Nanobody mutations against a halobacterial PilT domain protein

The target is a PilT protein domain protein from Halobacteria.

Target sequence: MTGSPDRPTVLDTSVLSNFAHVDRIELLDDLPRLATVEAVRTELDAGIETHSYLERAVVALDDDIPVISPSPAAQEVEQHLLKRLDPGEAQALAVADVRNGTIVTDDGDARSIARNRDVPLTGSIGVLVRFVEDDVMSVEDADRYLKRWIDEAGFRSPARDIETFLDE

Starting nanobody, numbered sequentially along the chain: EVQLVESGGGLVQTGGSLRLSCTASGSISEFYGFGWYRQVPGTQYELVAGIFDGLGPAYEDSVKGRFTISRDNAKNTLYLQMNSLKPEDTGMYYCAGGKDDFTPDSWGQGTQVTVSS

Predicted starting complex, target first:
Amino acid sequence: MTGSPDRPTVLDTSVLSNFAHVDRIELLDDLPRLATVEAVRTELDAGIETHSYLERAVVALDDDIPVISPSPAAQEVEQHLLKRLDPGEAQALAVADVRNGTIVTDDGDARSIARNRDVPLTGSIGVLVRFVEDDVMSVEDADRYLKRWIDEAGFRSPARDIETFLDE
Amino acid sequence: EVQLVESGGGLVQTGGSLRLSCTASGSISEFYGFGWYRQVPGTQYELVAGIFDGLGPAYEDSVKGRFTISRDNAKNTLYLQMNSLKPEDTGMYYCAGGKDDFTPDSWGQGTQVTVSS
Repeated sequence: MTGSPDRPTVLDTSVLSNFAHVDRIELLDDLPRLATVEAVRTELDAGIETHSYLERAVVALDDDIPVISPSPAAQEVEQHLLKRLDPGEAQALAVADVRNGTIVTDDGDARSIARNRDVPLTGSIGVLVRFVEDDVMSVEDADRYLKRWIDEAGFRSPARDIETFLDE
Repeated sequence: EVQLVESGGGLVQTGGSLRLSCTASGSISEFYGFGWYRQVPGTQYELVAGIFDGLGPAYEDSVKGRFTISRDNAKNTLYLQMNSLKPEDTGMYYCAGGKDDFTPDSWGQGTQVTVSS
């Protein structure tokens, strides 16, 4: 893929799935240097049979969100990570690591590895908080989406109210 | 497994202060999230204050501006400074953290905070 960003913000499958679930994939375009990886596309494709709303994410990958192919250096990191992580997570984290980017993941093992490798990280709640702070999303909408993720998608959050995570 | 031990609870009057401490038997640097929880009716636990990777400190609305969470990795200790205490703050406070998801997998035994009128 030509034109792939340096220092990308790399989305994993869970984050794309969460935003597809609430039909707000388009908001992800406001993240700087947005990208994902081929293994994540493969996982989204496979998940459509169970969760038809994932079609929205795949369409976005066709149209708006760059999909990065890992370099040989990223492939070496990816192979080590596959011992503990699912394919999408492993490739996303490997690309973020090698390109000095940020991983956006909700998976605990991926977050632990990113921290140990000094790879910047955030997750779905962090994206909601950023969007509220940047006036991309209202507090009310962010709160509703968090609750929908918890109640409808099995998302595990330390708190139900988005205001818990806001400075206010 | 990491064991967490809370201390610092007690009886105070409205307007008073307490400082809760949570000391871990092992390194807490591997926890992606670490926080104080209070038991609510049923068997549910609500987050009072927490520190989570990728986020700033989190506080439930009722304690914002009154409580301050902090950690000292060298001492493997999490602190909750509780100021301007109200009777509504009364409860059993638990320290908890996790290396997986946001769901804690290590819990302390709890420390009682009682705020009298």

All structures and binding changes here are computed predictions, not laboratory measurements.

Will A58V+D100T+F102T let the binder engage the target more strongly?

Prediction: No, far less strongly. In the starting design, binder A58 rests against target T164 and F165, F102 lies along target F155 through P158, and D100 sits near the like-charged target D109. The variant cannot be placed reliably. Losing the broad F102 ring may outweigh any relief of repulsion, but the mutations are not separated.

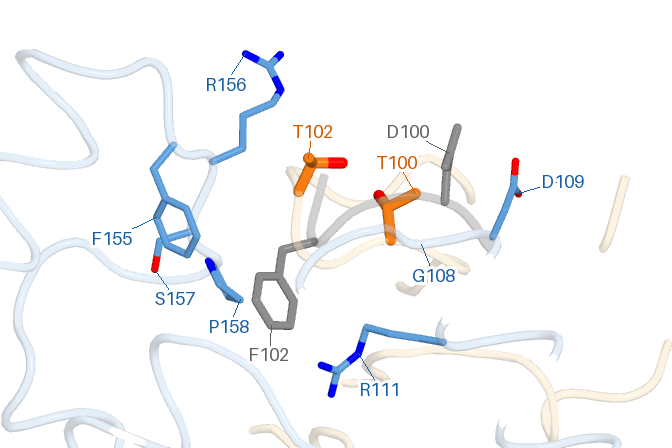
F102T and D100T near target D109 and F155 through P158, with old side chains gray, new ones orange and target residues blue. The close-ups each come from a single predicted structure, whose polar contacts are dashed; a bond that most other predictions lack is treated as absent in the text.

For binding to the target, is the F52I variant an upgrade or a downgrade?

Prediction: A large downgrade. Binder F52, in CDR2, lies against target P158, and with isoleucine there the model finds no dependable binding position. Aromatic rings stack well on proline, so a branched hydrophobic side chain is probably a poor substitute.

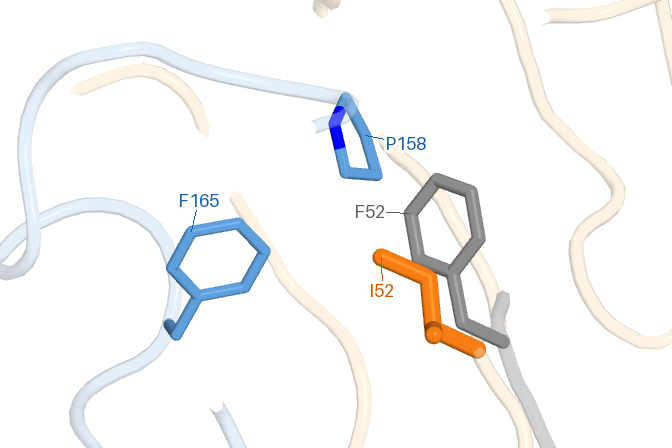
F52I beside target P158 and F165.

How does F52W+L55F+T103F affect the binder's recognition of the target?

Prediction: Recognition suffers badly. Binder F52 meets target P158, L55 nestles against target I125 and F165, and T103 only grazes target R156. Enlarging them all leaves the complex uncertain. Crowding is plausible, though no single mutation can be blamed.

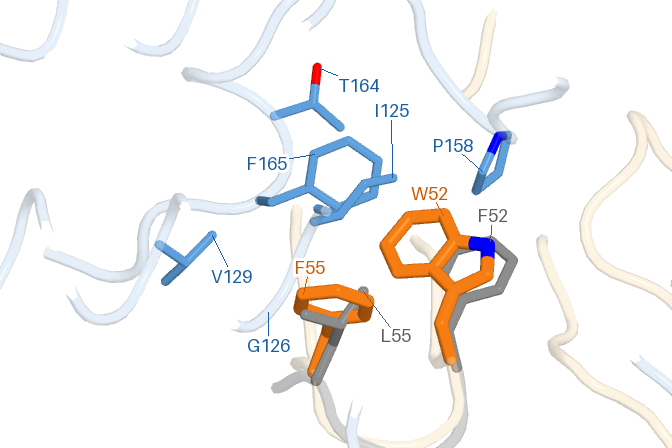
L55F and F52W near target I125, P158 and F165.

What does F52L+D100T+D101Y do to complex formation?

Prediction: Complex formation is strongly disfavoured, and no trustworthy arrangement emerges. Besides removing the binder's D100 charge near target D109, this design gives up the F52 ring on target P158 and the D101 salt bridge to target R156. Either loss could matter.

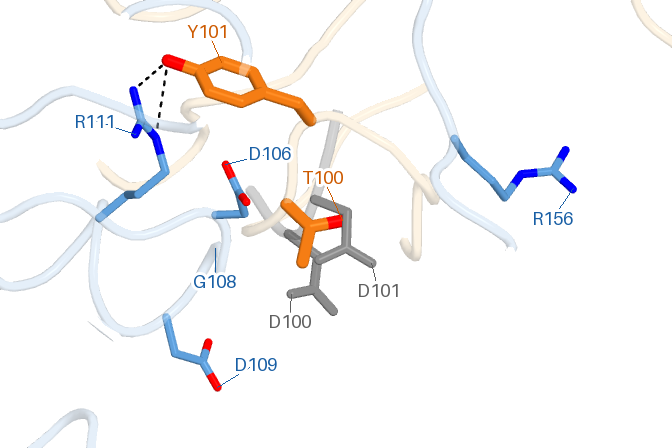
D101Y and D100T near target D109, R111 and R156.

After Y32R+G54P+D100E, how well does this binder bind?

Prediction: Probably far less well than before, with no reliable placement. Binder Y32 leans on target R111, where an arginine could be repelled. Proline would stiffen CDR2 where G54 brushes target L121 and T122, and E100 keeps a negative charge where D100 neighbours target D109.

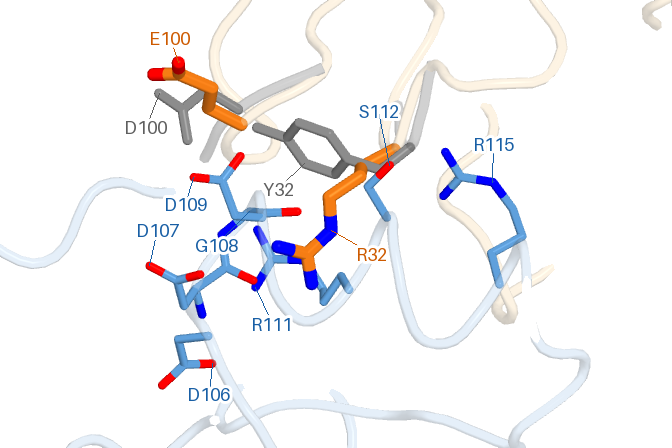
D100E and Y32R, laid onto the earlier design's pose, near target D109, R111 and R115.

Will E30D+L55Q+Y59T let the binder engage the target more strongly?

Prediction: No, far less strongly, and its position becomes uncertain. Binder E30 and Y59 hydrogen-bond through backbone to target R115 and T164, respectively, which new side chains need not prevent. Polar glutamine replacing L55 against target I125 and F165 is the more obvious suspect, but it is not tested alone.

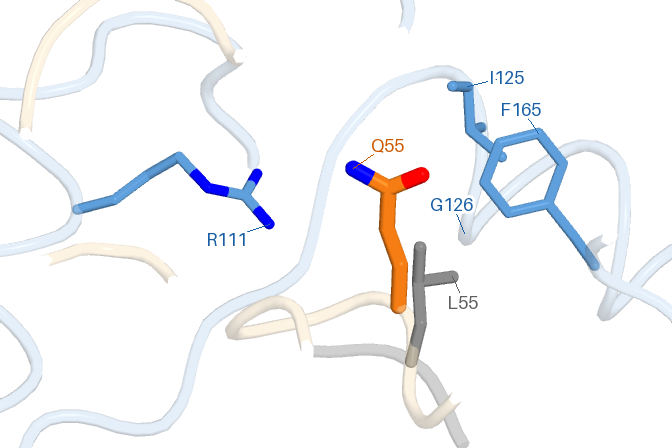
L55Q beside target I125 and F165.

For binding, is D53N an upgrade or a downgrade?

Prediction: A large downgrade, with no convincing complex. Binder D53, in CDR2, lies against target R115 and forms a salt bridge with it. Asparagine is similar in size but neutral, so it probably surrenders that attraction without adding anything in return.

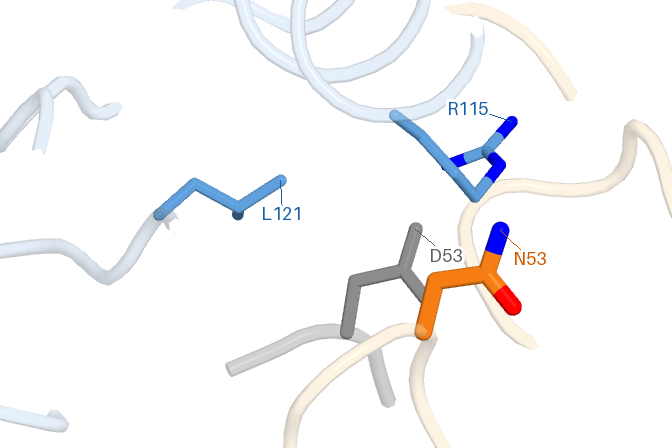
D53N, laid onto the earlier design's pose, near target R115 and L121.

How does T103E affect recognition of the target?

Prediction: Recognition improves. Binder T103, in CDR3, hardly reaches target R156, whereas the longer, negative glutamate forms a salt bridge with it. That pairing probably explains the gain. T103E is carried forward, replacing the starting design as the running best.

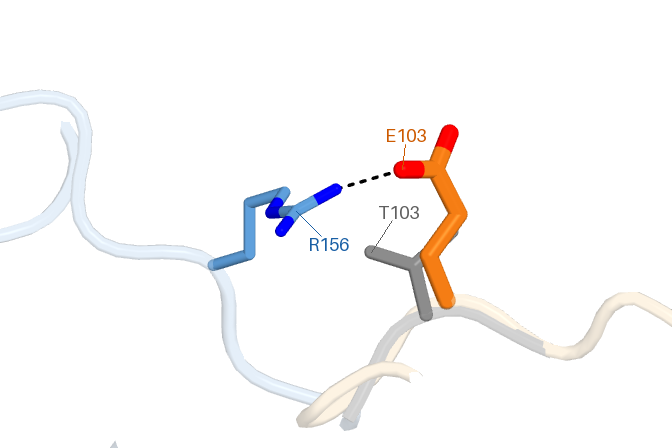
T103E beside target R156.

What does adding D53N+D100E do to complex formation?

Prediction: Complex formation is strongly disfavoured. In the running best, binder D53 pairs with target R115, touches L121 and has a backbone hydrogen bond to R111, while binder D100 now pairs with target R156. The variant has no dependable placement. This echoes D53N alone and leaves the effect of D100E unknown.

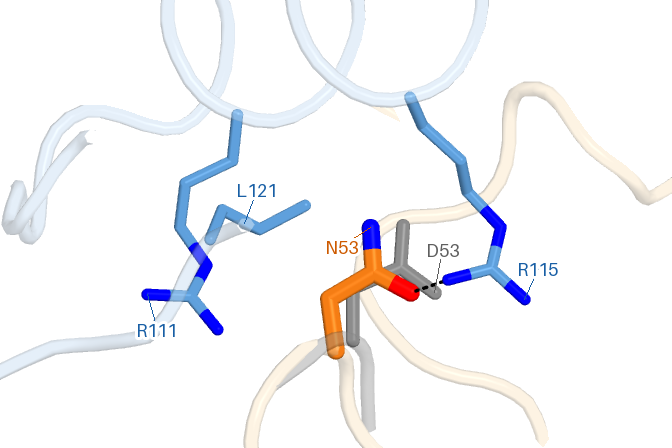
D53N near target R111, R115 and L121.

After G54E+D100K+F102L, how well does this binder bind?

Prediction: Probably better than before. Binder G54 has a backbone hydrogen bond to target T122; E54 also bonds to T122 and adds a salt bridge to target R111. At binder position 100, lysine trades the pairing with target R156 for a salt bridge to D109 and a backbone hydrogen bond to G108. Binder L102 keeps target I125 and P158 but lets go of R156 and S157.

Elsewhere, binder F52 gains target F165, binder Y32 gains target D106 and G108, and binder D53 loses its backbone bond to target R111. Better charge matching is a reasonable explanation, although the credit cannot be divided. All three mutations join the running best.

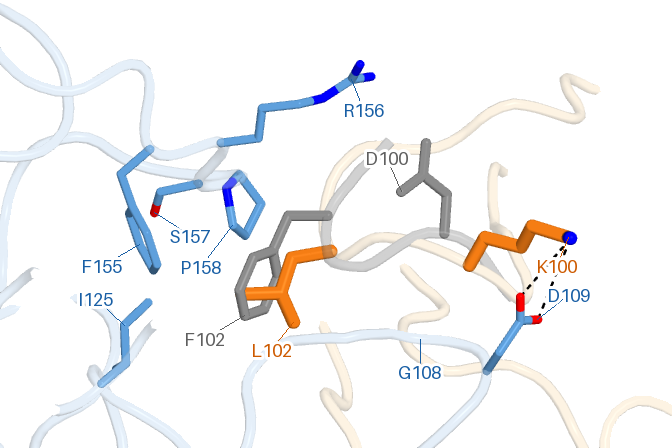
F102L and D100K near target G108, D109, I125 and P158.

Will D53Y+K99E let the binder engage the target more strongly?

Prediction: Yes, more strongly. Binder Y53 gives up the aspartate's salt bridges to target R111 and R115 and instead lies against R115 and L121. Unlike asparagine, tyrosine offers a broad face that may repay the lost charge. Binder position 99 stays peripheral, skimming target G108 as lysine and R115 as glutamate.

Target R111 also changes partners, leaving binder E54 for a salt bridge with D101 and a backbone hydrogen bond with K100. Binder Y32 loses target D106 and G108. Both mutations are carried forward.

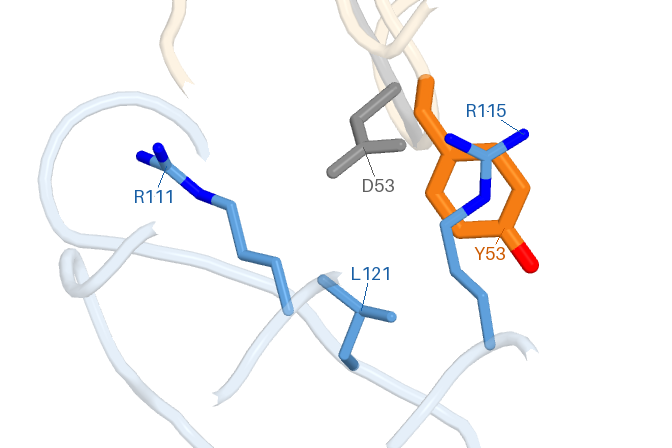
D53Y near target R111, R115 and L121.

For binding, is F52L+A58F an upgrade or a downgrade?

Prediction: A large downgrade. Binder L52 keeps target F165 but loses P158, which the new F58 reaches while retaining T164 and F165. Binder E54 and L55 gain contacts, but the backbone hydrogen bond from binder Y59 to target T164 disappears, as does the bond from binder K64 to the backbone of target E163. The bulky F58 may push this edge of the interface apart, though F52L could also be responsible.

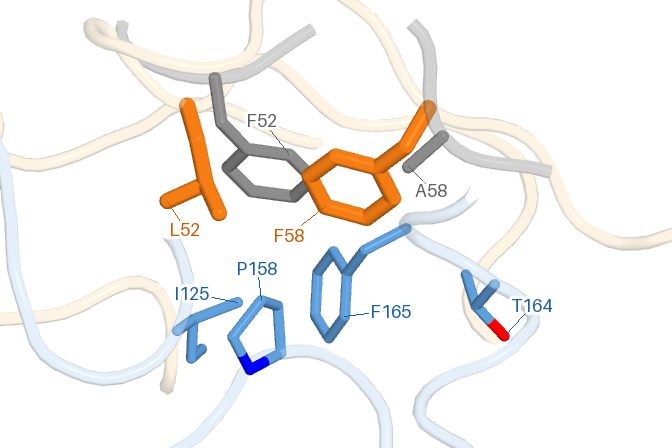
A58F and F52L near target P158, T164 and F165.

How does F52A+E54F+D101G affect recognition of the target?

Prediction: Recognition suffers severely, and the binder cannot be positioned with confidence. Binder E54 now only skirts target L121, so it has little contact to lose. Removing the F52 ring from target P158 and F165, and the D101 charge from target R111, seems the likelier cost.

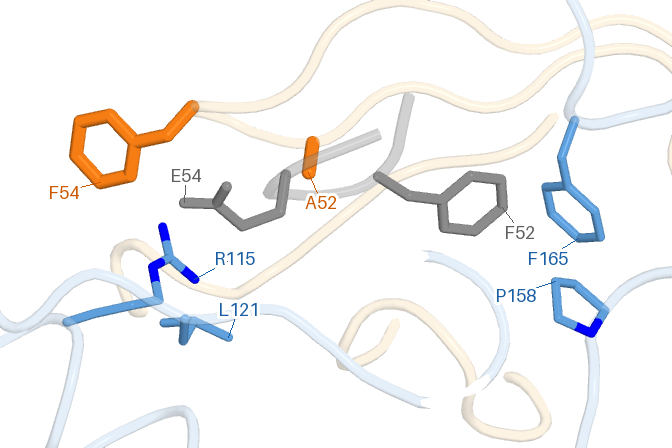
E54F and F52A, laid onto the earlier design's pose, near target L121, P158 and F165.

What does Y53E do to complex formation?

Prediction: Complex formation is disfavoured. Binder E53 forms a salt bridge with target R115, and binder K64 picks up target E168, but the tyrosine's close fit against R115 and L121 is gone. This single mutation suggests that covering that surface is worth more than the charge pair.

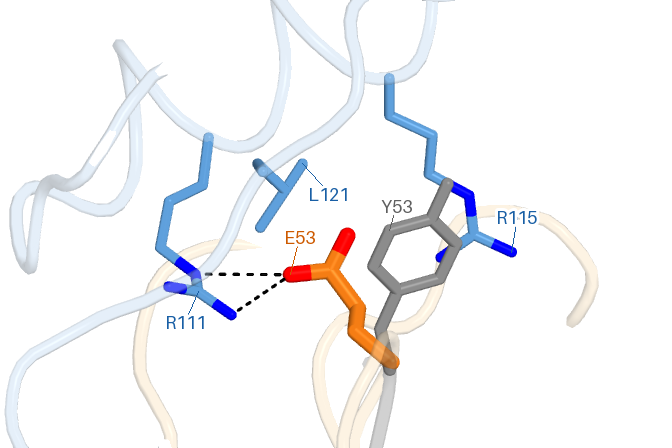
Y53E near target R111, R115 and L121.

After Y53D+L102F, how well does this binder bind?

Prediction: Probably less well than before. Both mutations restore starting residues. Binder D53 regains salt bridges to target R111 and R115 but leaves L121, and binder F102 adds target I125 and S157 to its P158 contact. Binder E54 recovers target R111 and T122, while binder S29, L47 and F52 lose target R115, A159 and F165, respectively. Losing the tyrosine may suffice to explain the drop, so the effect of L102F remains open.

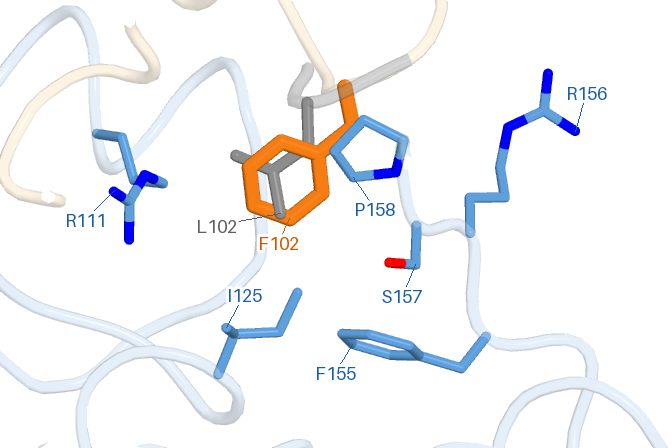
L102F near target I125, S157 and P158.

Will D101L let the binder engage the target more strongly?

Prediction: No, far less strongly. Binder D101 forms a salt bridge with target R111, whereas leucine merely brushes target P158. Binder K100 also loses its backbone bond to R111, and binder E103 its close fit against target S157. Binder E54 pairs with R111 instead, evidently without making up the loss. The aspartate probably helps hold CDR3 in place.

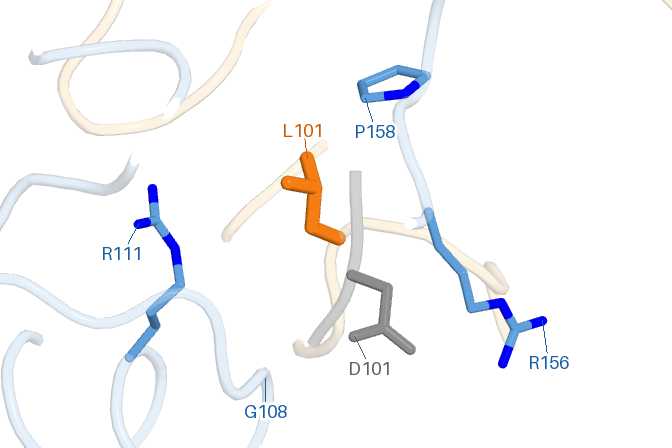
D101L near target R111, R156 and P158.

The best design overall carries D53Y+G54E+K99E+D100K+F102L+T103E. It is predicted to bind far better than the starting nanobody, with a confidently modelled interface.

Final sequence: EVQLVESGGGLVQTGGSLRLSCTASGSISEFYGFGWYRQVPGTQYELVAGIFYELGPAYEDSVKGRFTISRDNAKNTLYLQMNSLKPEDTGMYYCAGGEKDLEPDSWGQGTQVTVSS

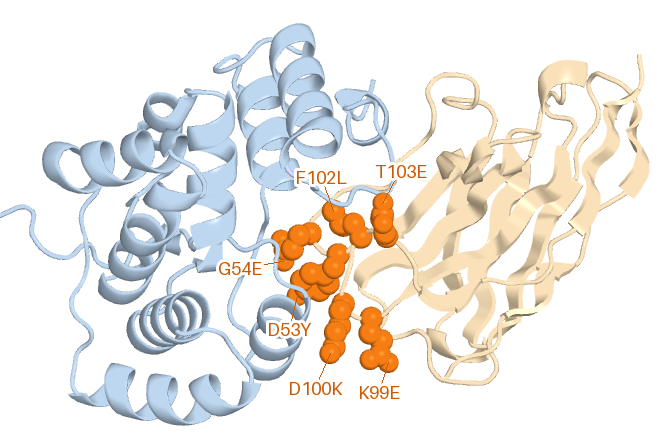
The whole final complex, with the target pale blue, the binder pale orange and side chains that differ from the start as orange spheres.

Against this target, the predictions favour hydrophobic cover for the patch around P158 and F165. Binder F52 spans both, supported by L47, L55, a small A58 and L102. Every design replacing F52 fares far worse, although only isoleucine is tested alone. Target R115 and L121 are best served by tyrosine at binder position 53, while binder Y32 lies against target R111 and L121.

In CDR3, the predictions favour acidic side chains at binder 101 and 103, facing target R111 and R156. Binder K100 complements target D109, though it also lies near the positive target R84. Its separate contribution is unknown, as are those of E54, E99 and L102. Backbone hydrogen bonds line the edges, joining binder S29 and E30 to target R115, binder Y59 to target T164, and binder K64 to the main chain of target E163 and L166.

The predictions argue against replacing binder F52, putting asparagine at 53 or making 101 hydrophobic, and more tentatively against bulk at 58 or a polar residue at 55. They also discourage trading the Y53 ring for an acid simply to gain a salt bridge.